# An antibody Fv against a YolD-like protein from Staphylococcus cohnii

The surface covered on this Staphylococcus cohnii YolD-like family protein is a helical stretch near the N-terminus, together with neighboring loops and strands. The binder is an antibody Fv. Every structure and binding effect described here comes from computation rather than experiment.

Target: MERPILSEDQLNELNDTLVYKMFHDPSLTVSYYKDGYIENVEGIIHKVGDLEECLYIHVEDELRKISLMDIVDIK

Starting design: VH: QVQLQESGGGLVNLGGSMTLSCVASGFTFSDHLMSWVRQTPEKTLELVAAINKDGKYKYYPDTLKGRVTISRDNAKKTLYLQMSSLNFEDTALYYCARDNGEILAMDYWGQGTTVTVSS VL: DIELTQSPPSLPVSLGDQVSISCRSSQSISKLFQNYVLHWYLQKPGQSPKLVIYKLSNRASGVPDRFSGSGSGTDFTLKISRVAAEDLGLYFCSQMSQIPLTFGSGTKLEIK

The two are predicted to dock like this:
Amino acid sequence: MERPILSEDQLNELNDTLVYKMFHDPSLTVSYYKDGYIENVEGIIHKVGDLEECLYIHVEDELRKISLMDIVDIK
Amino acid sequence: QVQLQESGGGLVNLGGSMTLSCVASGFTFSDHLMSWVRQTPEKTLELVAAINKDGKYKYYPDTLKGRVTISRDNAKKTLYLQMSSLNFEDTALYYCARDNGEILAMDYWGQGTTVTVSS
Amino acid sequence: DIELTQSPPSLPVSLGDQVSISCRSSQSISKLFQNYVLHWYLQKPGQSPKLVIYKLSNRASGVPDRFSGSGSGTDFTLKISRVAAEDLGLYFCSQMSQIPLTFGSGTKLEIK
């Protein structure tokens, strides 16, 4: 499939959800676009990277890096 | 009309403990994230603690972890801050603040309660 | 931690002036889904802070349209066209793009 294009309202909702999670509830499930597919990953927020605009999450014992541009949903 | 009223401040000895309270009115308290922010004598603002709507998740800066506790009683529309092992750097005006629902922007702040740590 | 340095620390003005207050971060502030999580507060003399601008450029409820916010990266600006007496006081920026939430060093807007 092609990369989903999110509306301004969807982007605002993702922003609000991510900030809430970072501050109060760091556990999350991220749905993101990768090579034609939507993948889900469950983990604990580590940080948001400044220069690359990426979300870093702990998945089991590994640190996973996900571009914010690839994220389509956060739960 | 939104109102937040802090209490419980005063003089406290070095190493002592105290509990601050904040009573809310004029809005649905349980719908809002709440925080404590302090303003030093130099007018610097610092986040002390924050708590989500149901009180399940709490946030503290690393420098304060282990000696501060935030809690809320939604039935009493009251926010609490417990502090222990107080030092001179804790002398400040402590505000209770509510989130505007848009990304932890604190739209209403109380009048504050002053904590003064002395030897 | 992201340090937010405001300039100038004190800004004398005449009523009706157009003014700009700068907030500079020690690190670039990332957009979170096209949004900068940068807010502005005003603390009038003898009062508690009040929200003026949230998420870079959105005016809080009851804030007149003479207030506007802008910026990117490390440089953010609050502009006030035609300063009024009720605009005087201490302005703070804040960021929530990275933990911990931090506040700026403050800018005092006062009459010349």

HC and LC mark the binder's heavy and light chain residues, numbered sequentially along each chain; other residues belong to the target. Each variant is made from the current lead and compared with it. The first lead is the starting design, which has no reliably predicted pose.

## 1. LC M96G

This edit removes the methionine side chain in CDR-L3, whose contacts are unknown without a dependable starting pose. Predicted binding is stronger, and the variant becomes the current lead. The Fv now has a defined placement, with LC G96 just grazing target V19, M22 and F23. Glycine offers little contact itself, so it probably makes room for the helix.

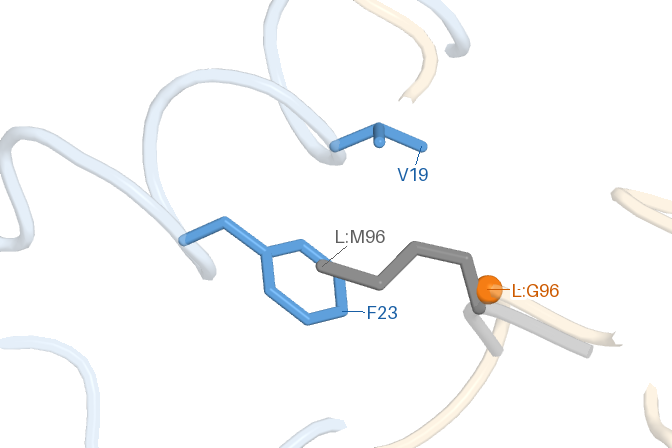
LC M96G beside target V19 and F23, with the old side chain gray, the new one orange and target residues blue. Only one of the repeated predictions is pictured each time, with dashes for its possible hydrogen bonds; the text goes by what most predictions agree on, which may be fewer bonds.

## 2. HC N52R

In CDR-H2, HC N52 hydrogen-bonds to target Y20 and rests against Y20 and H24. With arginine here, the Fv is predicted to bind much worse. No reliable pose remains, perhaps because the long, charged side chain cannot fit where a compact amide does.

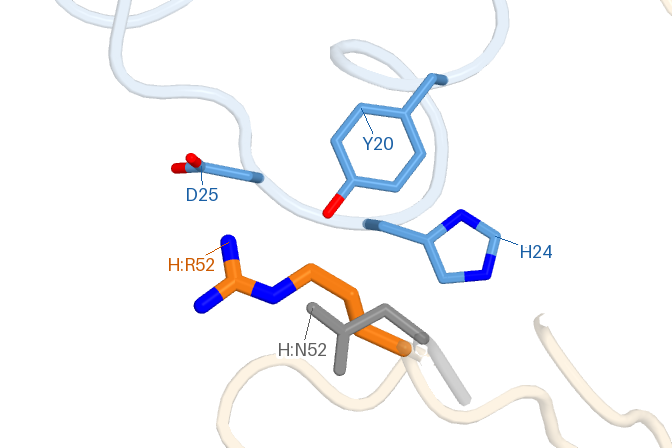
HC N52R laid onto the earlier design's pose, near target Y20, H24 and D25.

## 3. HC Y57F

HC Y57, also in CDR-H2, lies against target H24 and D25, and phenylalanine removes only its hydroxyl. The variant scores far below the current lead. Its placement becomes uncertain. The hydroxyl may suit this polar end of the helix, but the tyrosine shows no hydrogen bond that would explain so large a loss.

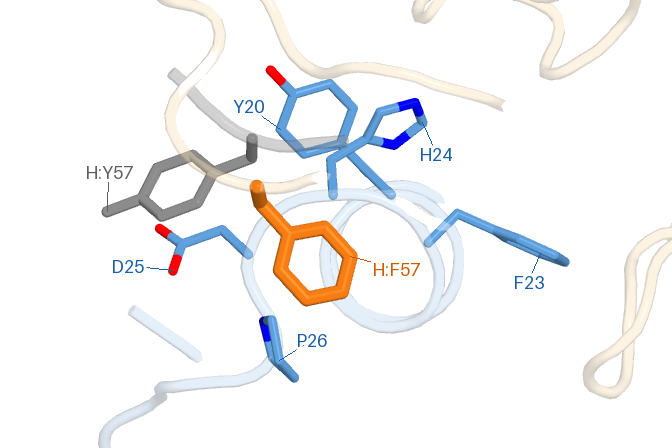
HC Y57F with target Y20, F23, H24, D25 and P26.

## 4. LC K55T

Threonine replaces a CDR-L2 lysine that forms a salt bridge with target D16. The edit is computed to be strongly unfavorable, and the pose is no longer dependable. Short and neutral, threonine likely leaves the aspartate without its charged partner.

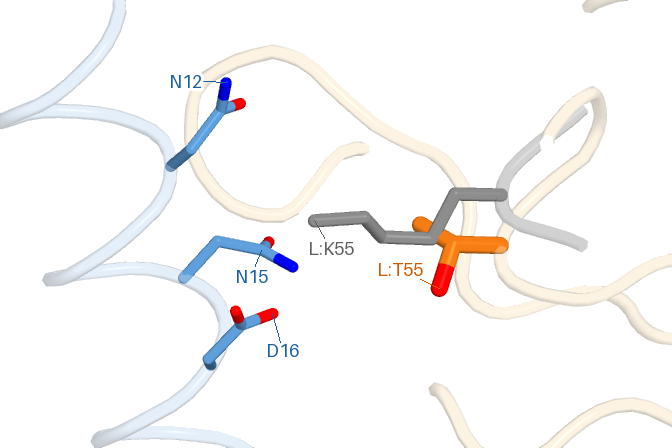
LC K55T near target N12, N15 and D16.

## 5. HC Y59V

The ring of HC Y59 in CDR-H2 sits against target F23. Changing it to valine makes predicted binding much weaker. The model cannot settle on a pose, plausibly because valine lacks the reach and flat surface to cover the phenylalanine.

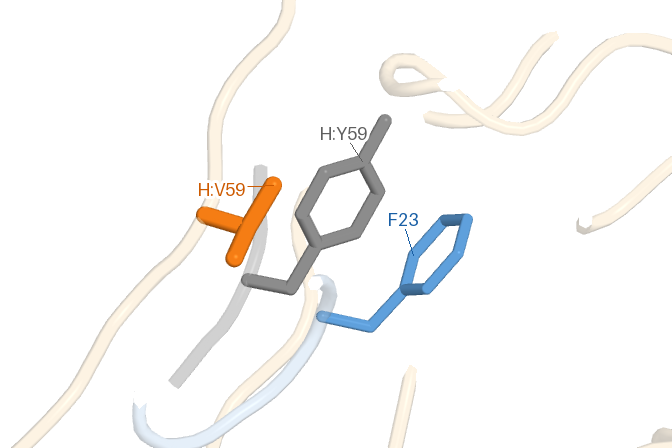
HC Y59V and target F23.

## 6. HC N52W

Tryptophan takes the place of the asparagine that hydrogen-bonds to target Y20 and touches H24. This variant scores far below the current lead and has no trustworthy pose. As with arginine, a larger side chain probably crowds the site while giving up the amide's bond.

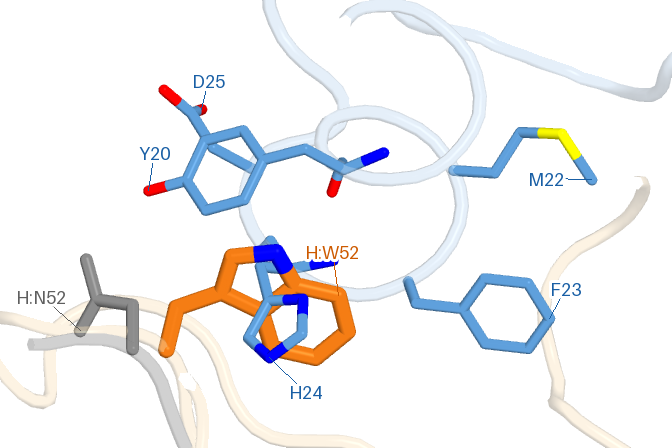
HC N52W superimposed on the earlier design's pose, with target Y20, M22, F23, H24 and D25.

## 7. HC Y59I

The tyrosine against target F23 now becomes isoleucine, one carbon larger than valine. The Fv is predicted to bind much more weakly, again without a reliable placement. The two edits at this position suggest that a branched hydrophobic group cannot stand in for tyrosine's ring.

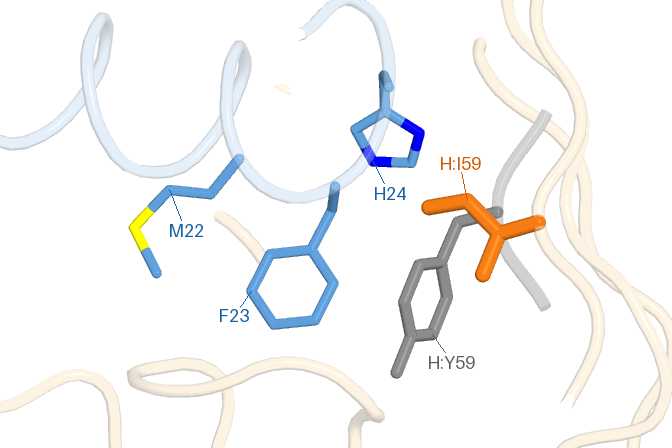
HC Y59I near target M22, F23 and H24.

## 8. HC L33V

HC L33 in CDR-H1 leans on target Y20, and valine shortens it by one carbon. The change is computed to be highly unfavorable. No dependable pose emerges; leucine's extra length may be needed to meet the tyrosine.

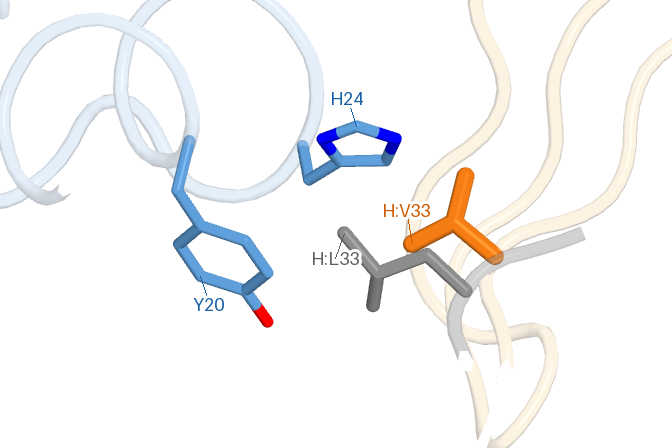
HC L33V with target Y20 and H24.

## 9. LC S30I

Isoleucine replaces a CDR-L1 serine that hydrogen-bonds to the backbone of target D50. The variant is predicted to bind better and takes over as the current lead. The hydrogen bond is gone, but LC I30 lies across target V48, G49, D50 and E53. Covering more of this strand end and loop apparently outweighs the polar contact.

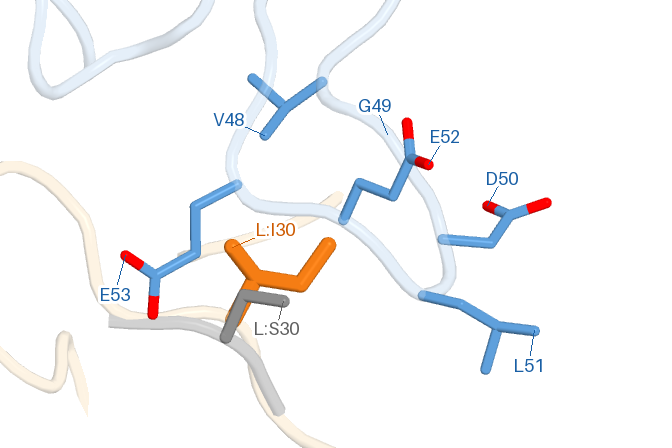
LC S30I beside target V48, G49, D50, L51, E52 and E53.

## 10. LC L32E

LC L32 in CDR-L1 nestles against target L18 and V48, while its backbone hydrogen-bonds to N15. With glutamate, predicted binding is far weaker. The pose becomes unreliable, likely because a carboxylate is costly to bury among hydrophobic side chains, especially on an acidic target.

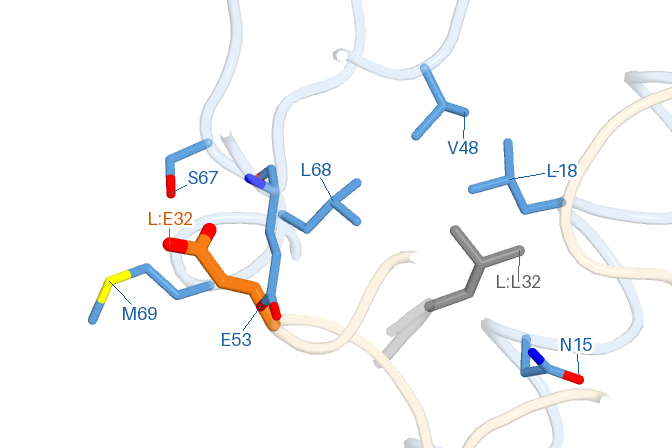
LC L32E overlaid on the earlier design's pose, among target N15, L18, V48, E53, S67, L68 and M69.

## 11. LC G96R

Arginine replaces the CDR-L3 glycine that lightly brushes target V19, M22 and F23. The result scores far below the current lead, with no well-defined pose. Both methionine and arginine do worse than glycine, which suggests there is little room here for a long side chain.

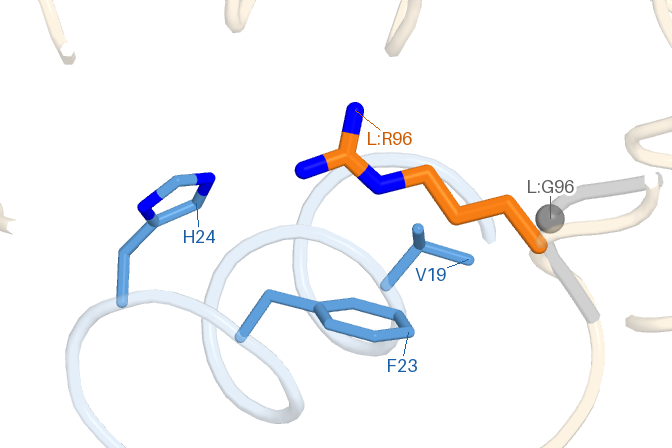
LC G96R near target V19, F23 and H24.

## 12. LC S28H

LC S28 in CDR-L1 has no consistent contact with the target. The histidine variant is predicted to bind much worse. LC H28 only skims target D50, and HC L33 picks up a contact with target H24. These small changes do not explain the drop.

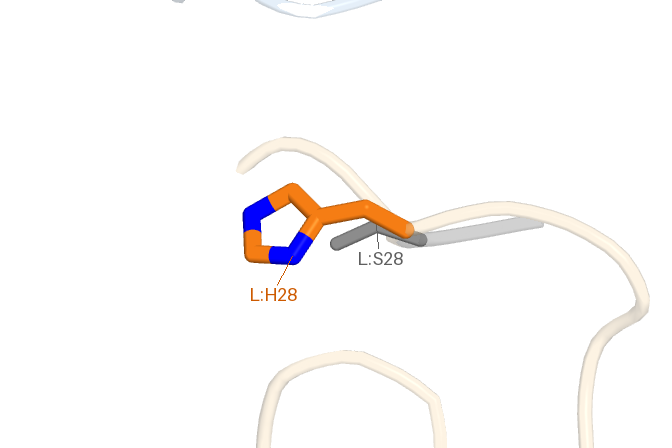
LC S28H, with no target residue close enough to be drawn.

## 13. HC E102K

This edit reverses the charge of a CDR-H3 glutamate that rests on target Y20. The variant is predicted to bind far more tightly and becomes the current lead. HC K102 forms a salt bridge with target E13, hydrogen-bonds to T17 and lies along D16 and Y20. HC I103 gains contact with target V19, while LC L32 loses its backbone bond to N15 and its close fit against L18. The likely reason for the gain is that lysine complements acidic residues that would repel glutamate.

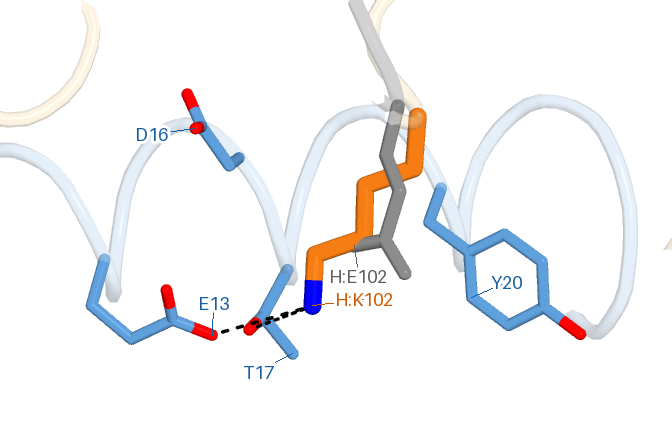
HC E102K with target E13, D16, T17 and Y20.

## 14. HC N52L

HC N52 still touches and hydrogen-bonds to target Y20; leucine is similar in size but nonpolar. The edit is computed to be very unfavorable and leaves no reliable pose. Bulk alone therefore seems insufficient to explain this position's sensitivity. All three replacements lack the amide, pointing to its bond with Y20.

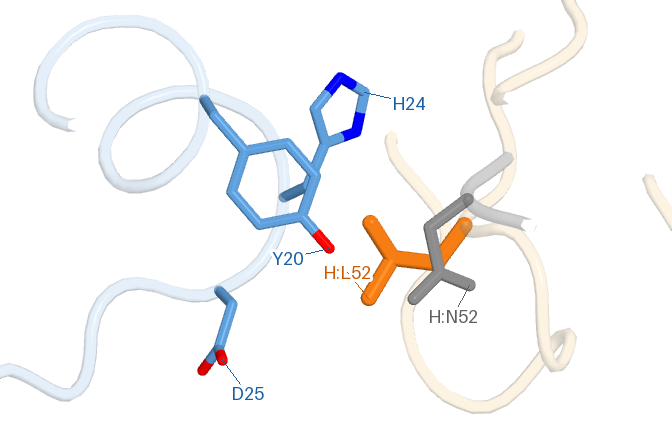
HC N52L near target Y20, H24 and D25.

## 15. LC L32V

Valine shortens LC L32, which now only lightly touches target N15, L18, V19, M22, V48 and L68. Predicted binding is much weaker. LC V32 contacts target N15 and bonds to it through the backbone, and LC K55 also gains a hydrogen bond to N15. However, HC K102 loses its bond to target T17, and LC V37 loses contact with V19. Taken with the glutamate result, this suggests that leucine's reach and nonpolar character help seat the helix.

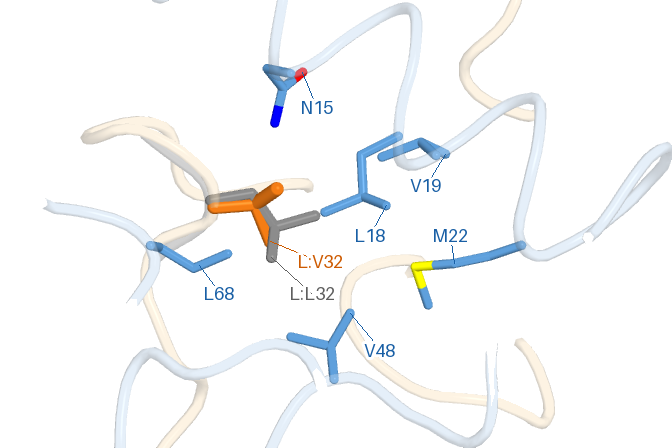
LC L32V among target N15, L18, V19, M22, V48 and L68.

## The final design and what the target favors

The best design is variant 13, carrying LC M96G, LC S30I and HC E102K. It scores far above the starting design, and its interface is predicted with confidence.

Final design: VH: QVQLQESGGGLVNLGGSMTLSCVASGFTFSDHLMSWVRQTPEKTLELVAAINKDGKYKYYPDTLKGRVTISRDNAKKTLYLQMSSLNFEDTALYYCARDNGKILAMDYWGQGTTVTVSS VL: DIELTQSPPSLPVSLGDQVSISCRSSQSIIKLFQNYVLHWYLQKPGQSPKLVIYKLSNRASGVPDRFSGSGSGTDFTLKISRVAAEDLGLYFCSQGSQIPLTFGSGTKLEIK

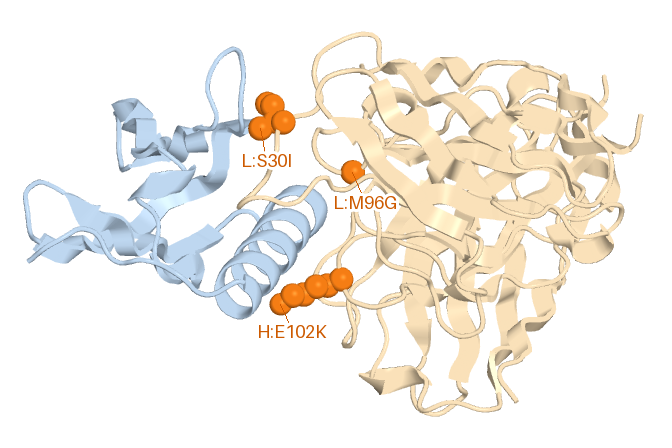
The whole final complex, target pale blue and binder pale orange, with side chains that differ from the start as orange spheres.

The predictions favor positive charge facing the helix's acidic residues, with HC K102 at target E13 and LC K55 at D16. Around target Y20, they favor the small amide of HC N52 and the length of HC L33. Tyrosines are preferred at HC 59, against target F23, and at HC 57, against H24 and D25. Glycine at LC 96 appears to leave room for the helix, while isoleucine at LC 30 covers target G49 and E53.

Other modelled contacts were never varied, so their importance is inferred. LC F33 sits among target L11, L14, N15, L18, L68, I71 and I74, and LC N35 hydrogen-bonds to N12. HC I103 and LC V37 meet target V19, while HC L104, LC I99 and LC L101 gather around F23.

The predictions argue against long side chains at LC 96, glutamate at HC 102 or LC 32, histidine at LC 28, and giving up the amide at HC 52 or the charge at LC 55. Even conservative trimming of the tested leucines and tyrosines is computed to be costly.